# Fitting a nanobody to an acidic helix and its neighboring strand

This site on a heavy metal-binding domain-containing protein from Carnobacteriaceae mixes two kinds of chemistry. Carboxylates lie among nonpolar side chains along a helix and beside a strand, so a binder must cover greasy surface without stranding charges away from water.

Target: MMLLTTTEHVVGYTIQKYCDVVFGEMMGFVEGLVDVAMDETELSDIREAAYLEMCMKASDLDANGIIGIRVHYQLLACGKVFVSCCGTAVKIEKA

Starting nanobody: QVQLQESGGGLVQPGGSLRLSCAASGTDFGRSLMGWYRQAPGKERELVASIFREDYIDYAESVEGRFTISRDNVKNTLYLQMNSLKPEDTAMYYCRDRLAGSWGQGTQVTVSS

Predicted complex (target, then binder):
Amino acid sequence: MMLLTTTEHVVGYTIQKYCDVVFGEMMGFVEGLVDVAMDETELSDIREAAYLEMCMKASDLDANGIIGIRVHYQLLACGKVFVSCCGTAVKIEKA
Amino acid sequence: QVQLQESGGGLVQPGGSLRLSCAASGTDFGRSLMGWYRQAPGKERELVASIFREDYIDYAESVEGRFTISRDNVKNTLYLQMNSLKPEDTAMYYCRDRLAGSWGQGTQVTVSS
């Protein structure tokens, strides 16, 4: 199971190896983006897919964690949203 | 533009099985986050099962162990195998491409003796 955090450390764990920087990037649509209320579920779907892509890349590096995660949103025309996330794939072990 | 067409719904007795299909036309089917939703009369649509690629599958607690989502990326088809059906599974079932925001028209599942 991949441990995900925006922080640089995980309480109770030590970093054994810094594997690489990993990215997940997804494009999707949010119907209510230009209206009064945005459907947070639709945006969350796009972010979830970006996270899963990033996790797949970290898993390919034999990592069990991703630290320092940053998420960026780019609003495009007609409800299109680009979501990019990145983080540092690491091997962590309980202290 | 993604187009989605569900099929396979019908009337079934409690304990029975159905297999729903969703034919997709459009690009990038295999990379999308796909889901099955259902809506019972007077209720909001709810996510029943979700699949990303072939490795990341999630189910609603109420259907875990009874329903199986799968996809065939050659045929661009999403499936929902529904076993051990209960009256509370009665609903209109919808296929969705969750990244494109596209919905199918739905297929009715009715579980009744």

All structures and outcomes here are computed predictions, untested by experiment. Numbering is sequential along each chain.

Initially, the binder's CDR2 residues F52 and Y56 lie around target L52, and R53 pairs with target E53. In CDR3, R98 pairs with target D45, while L99 makes a backbone hydrogen bond to target F29. Each step modifies the current lead, the best design so far, and is judged against it.

## Step 1: L to Y at position 33, F to Y at 52, D to F at 55

The modelled interface improves, and all three substitutions are kept. In CDR1, L33 only grazes target D45, whereas Y33 rests against it and hydrogen-bonds to target E48. In CDR2, Y52 adds a hydrogen bond to target E53, and F55 replaces an unengaged aspartate with a ring covering target L52, C55 and M56. Their contributions cannot be separated.

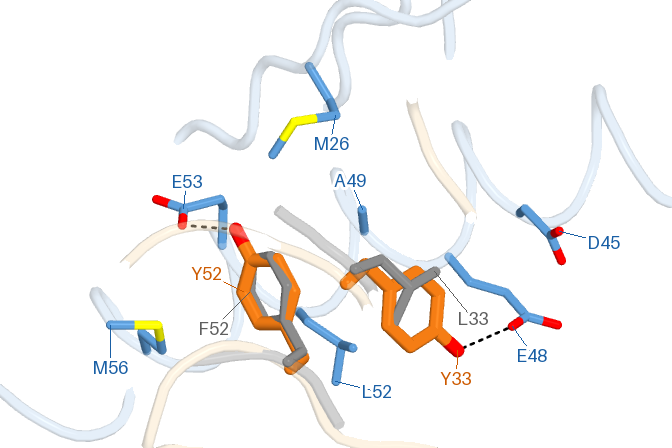
Binder F52Y and L33Y, old side chains gray and new ones orange, with target residues including D45, E48 and E53 in blue. These views use one predicted model apiece and draw its polar contacts as dashes; the text goes by what most predictions agree on, which may be fewer bonds.

## Step 2: R to F at position 98

This substitution is predicted to be strongly deleterious. Phenylalanine cannot replace the CDR3 arginine's salt bridges to target D45 and E48, a likely cause, although no reliable pose emerges.

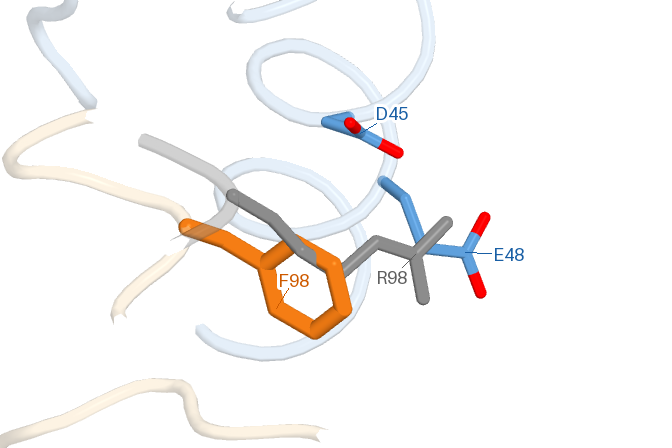
Binder R98F beside target D45 and E48.

## Step 3: R to K at position 96

Lysine is computed to be favorable and joins the current lead. In CDR3, R96 forms salt bridges with target E42 and D45, while K96 keeps the positive charge but pairs only with D45. These contacts do not explain the gain.

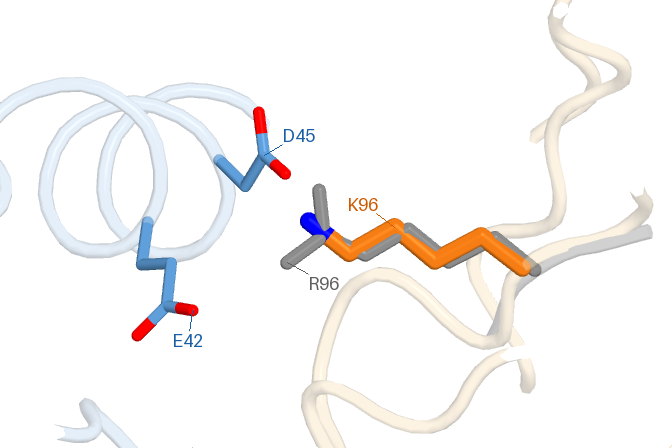
Binder R96K beside target E42 and D45.

## Step 4: Y to P at position 56, R to S at 98, L to I at 99

The modelled interface deteriorates sharply. I99 preserves leucine's contacts, but P56 leaves target L52, and S98 offers target D45 a hydrogen bond in place of a salt bridge. Binder K96 also loses its salt bridge, and F55 some packing. Both charge pairing and nonpolar coverage probably suffer.

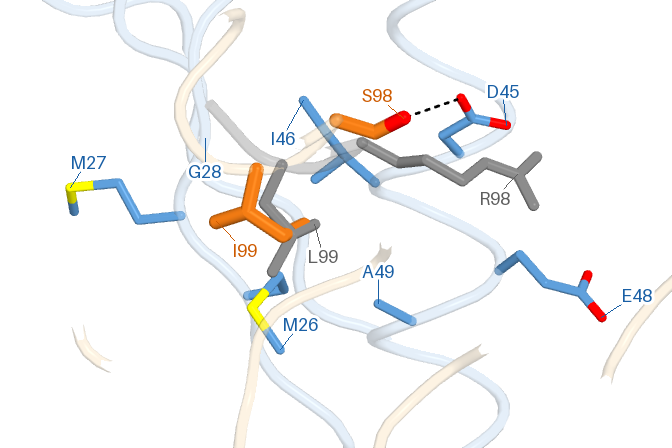
Binder L99I and R98S near target M26, D45, I46 and E48.

## Step 5: Y to I at position 56

The change is predicted to be neutral, so Y56 stays. Isoleucine loses contact with target L52, and binder F55 slips off target L52 and C55. Binder I57 now meets L52, perhaps compensating.

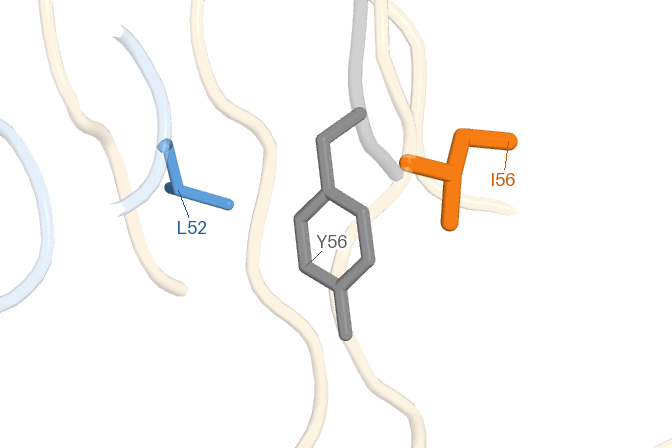
Binder Y56I beside target L52.

## Step 6: Y to K at position 33, L to M at 99

This pair is computed to be very unfavorable. It removes the ring bonded to target E48 and the leucine against target M26 and I46. Without a dependable pose, the cause remains open.

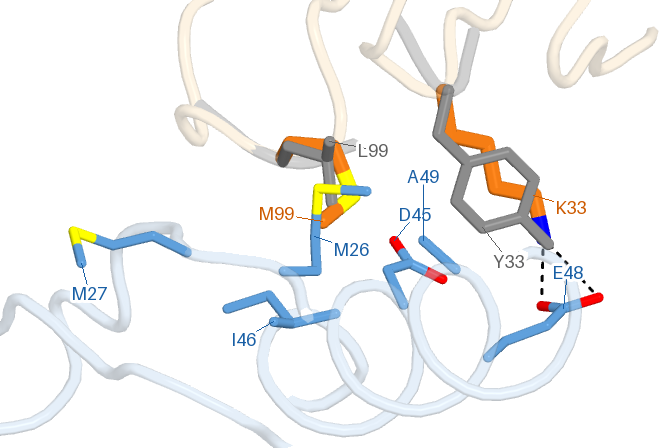
Binder Y33K and L99M near target M26, D45, I46 and E48.

## Step 7: F to V at position 29, F to A at 55, A to R at 100

The predicted effect is neutral, and none is retained. Binder position 29, in CDR1, makes no lasting contact either way, and position 100, in CDR3, only brushes target F29. A55 gives up the ring's packing, but binder Y56 reaches target M56, possibly offsetting the loss.

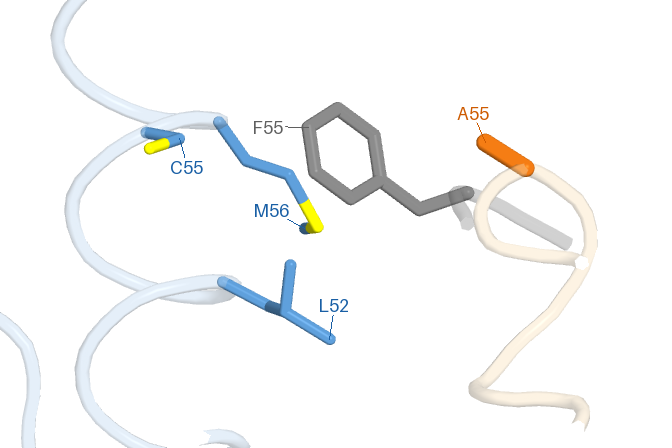
Binder F55A facing target L52, C55 and M56.

## Step 8: Y to W at position 33

Tryptophan is predicted to be highly deleterious. Its larger ring may not fit where tyrosine meets target D45, and it lacks a hydroxyl for target E48. The variant cannot be placed reliably enough to check.

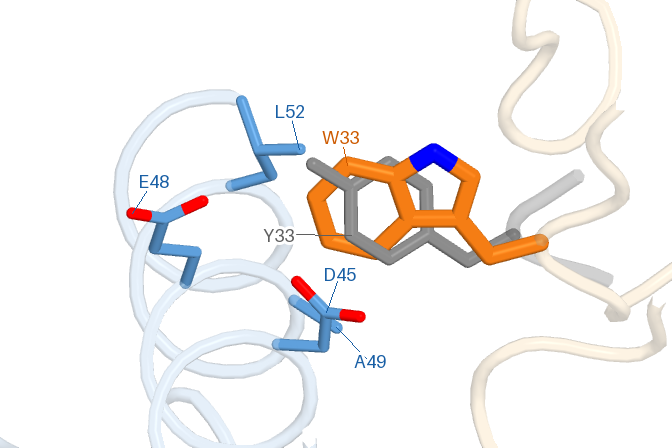
Binder Y33W near target D45, E48, A49 and L52.

## Step 9: Y to L at position 52, L to M at 99

The modelled interface deteriorates greatly, leaving no trustworthy pose. Binder Y52 spans target M26, A49, L52 and E53, a surface leucine may be too small to cover. The methionine could also be responsible.

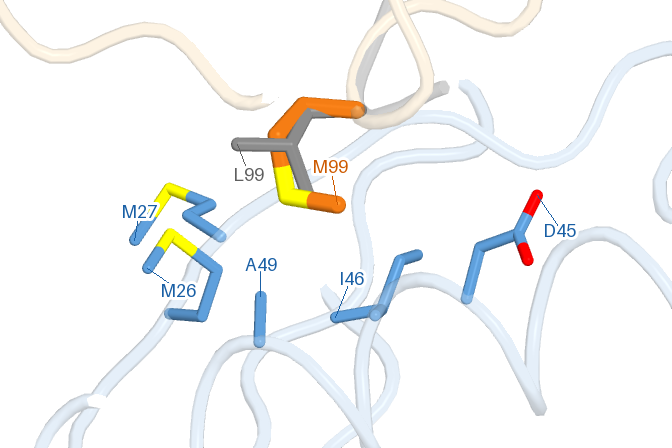
Binder L99M near target M26, I46 and A49.

## Step 10: F to V at position 29, Y to F at 52

Together these are predicted to be beneficial, and both carry forward. Binder V29 remains unengaged. F52 keeps the ring's packing without the hydrogen bond to target E53, suggesting that bond is dispensable. Binder Y33 gains contact with target A49, while L99 loses target M26. Neither substitution can be credited alone.

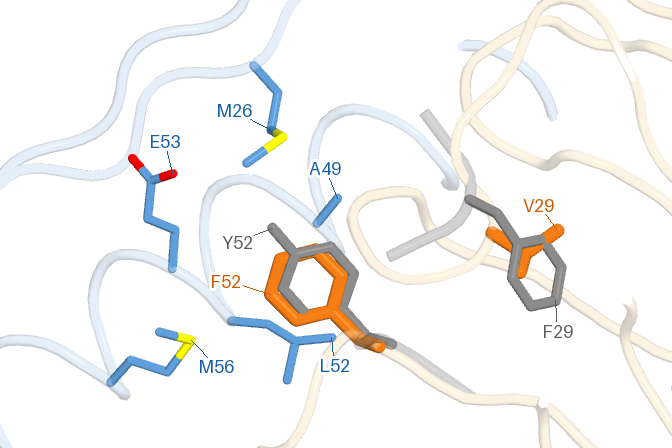
Binder Y52F and F29V, with target M26, A49, L52 and E53.

## Step 11: F to W at position 55, R to N at 98

The combination is computed to be strongly unfavorable. Asparagine removes the charge facing target D45 and E48, and tryptophan may crowd the patch around target C55. The pose is too uncertain to confirm either explanation.

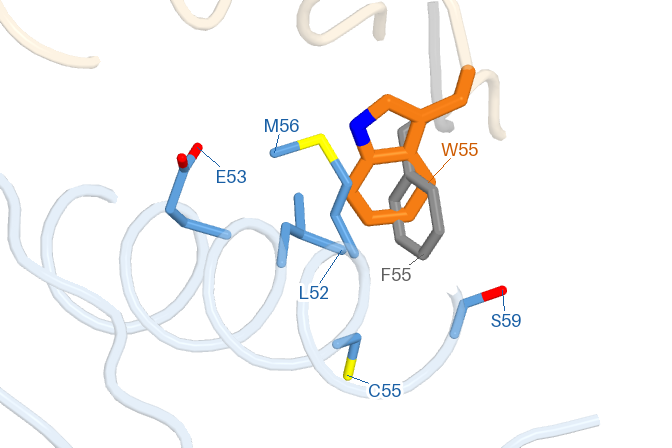
Binder F55W facing target L52, C55 and M56.

## Step 12: F to K at position 55, Y to F at 56

Here the modelled interface deteriorates. K55 merely skims target M56 and D60, giving up phenylalanine's nonpolar packing. F56 adds contact with target M56, apparently too little to compensate.

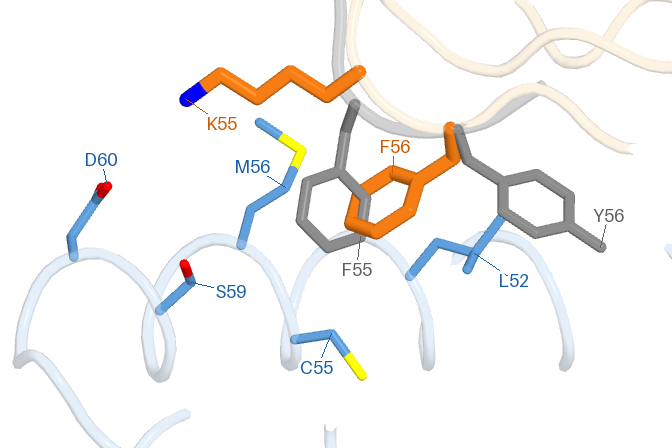
Binder F55K and Y56F near target L52, M56 and D60.

## Step 13: F to Y at position 55, K to N at 96

A large deleterious effect is predicted. The more polar Y55 retains target M56 but loses L52 and C55, while uncharged N96 loses the salt bridge to target D45. Either loss could matter.

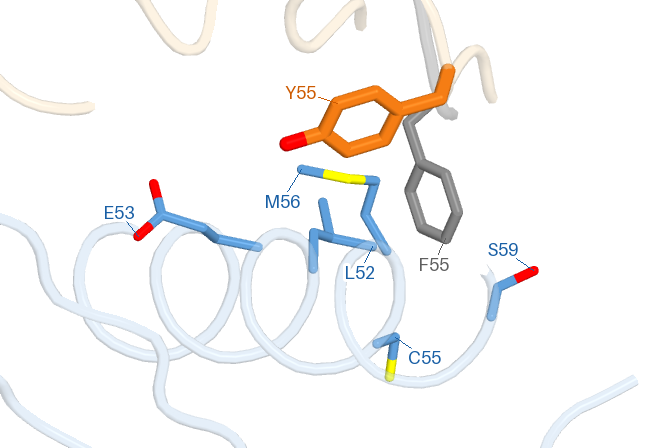
Binder F55Y facing target L52, C55 and M56.

## Step 14: R to Y at position 53, R to N at 98

These substitutions are computed to be very unfavorable. They remove salt bridges from CDR2 to target E53 and from CDR3 to target D45 and E48. No reliable pose remains, plausibly because charge complementarity is lost.

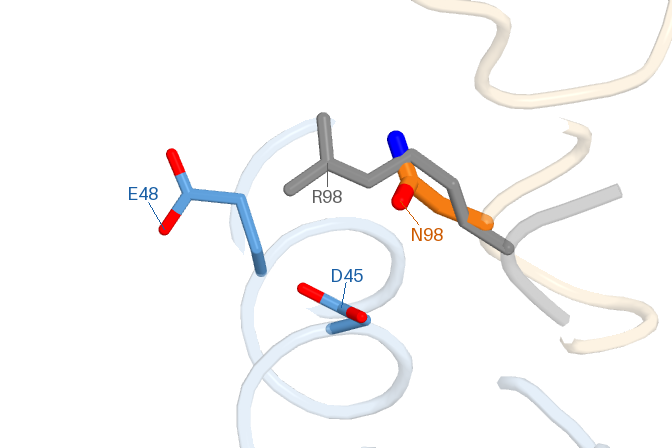
Binder R98N beside target D45 and E48.

## Step 15: G to S at position 30, G to T at 101

The modelled interface improves, and both enter the current lead. In CDR1, S30 makes no persistent contact. In CDR3, G101 scarcely reaches the target, whereas T101 lies against target F29, V30 and E31. This wider footprint may explain the gain, despite binder K96 losing its salt bridge.

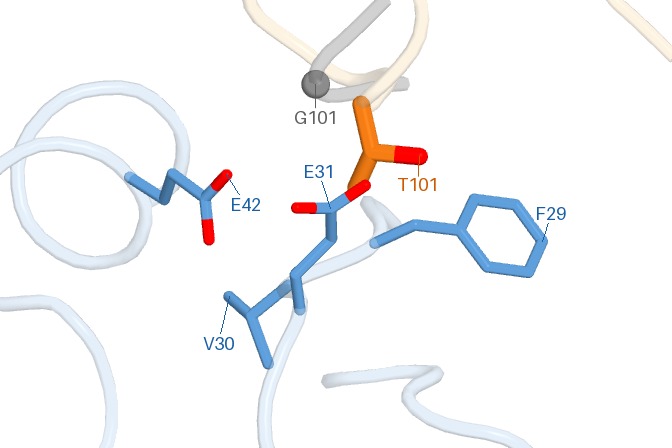
Binder G101T beside target F29, V30 and E31.

## Step 16: F to N at position 55, L to A at 99

The pair is predicted to be severely deleterious. It strips nonpolar bulk from two patches, around target C55 and target I46, which may be why no convincing pose emerges.

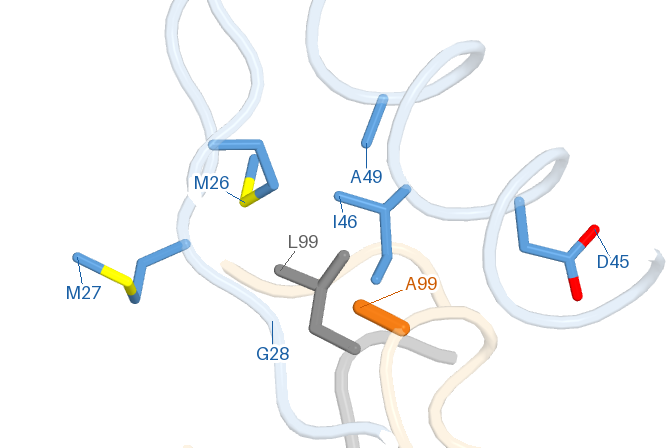
Binder L99A near target M26, I46 and A49.

## Step 17: F to Y at position 52, L to M at 99, T to V at 101

This set is computed to be unfavorable and is dropped. Y52 regains the hydrogen bond to target E53 but loses packing against target A49 and E53. M99 keeps leucine's contacts and adds target A49, while V101 matches threonine's. Poorer ring packing is one possible cause.

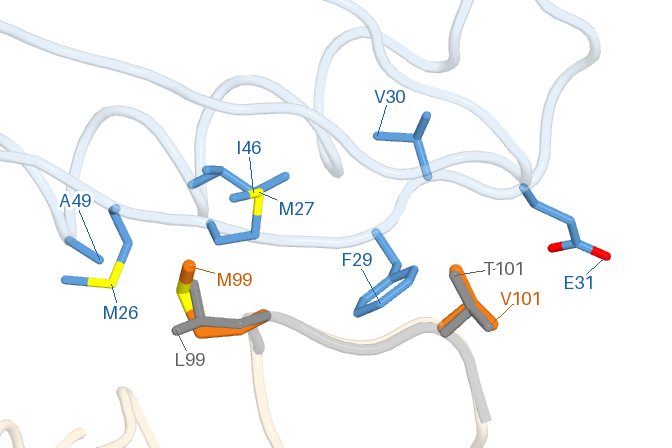
Binder L99M and T101V near target M26, F29, V30 and I46.

## The resulting design

The best design comes from step 15. Its interface is confidently modelled and predicted to be far better than the starting one. It carries V29, S30, Y33, F55, K96 and T101, with position 52 back to phenylalanine.

Final nanobody: QVQLQESGGGLVQPGGSLRLSCAASGTDVSRSYMGWYRQAPGKERELVASIFREFYIDYAESVEGRFTISRDNVKNTLYLQMNSLKPEDTAMYYCKDRLATSWGQGTQVTVSS

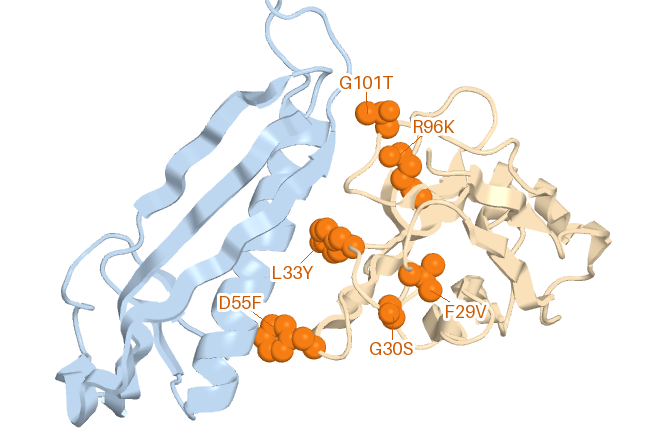
The final complex, target pale blue and binder pale orange, with side chains that differ from the start as orange spheres.

## What this target wants

The predictions favor positive or hydrogen-bonding partners for the helix's carboxylates: binder R98 for target D45 and E48, R53 for target E53, and Y33 for target E48. Lysine is preferred to arginine at binder position 96, for unclear reasons.

For packing, they favor binder F52 over target M26 and A49, and F55 over target L52, C55 and M56. Binder L99 meets target M26 and I46 while its backbone bonds to target F29, and T101 extends coverage to the adjoining target loop.

They argue against replacing R98, Y33 or L99, since every design that does so fares worse, although L99 is never changed alone. Polar or larger side chains at binder position 55 also accompany setbacks, whereas alanine is tolerated in one combination.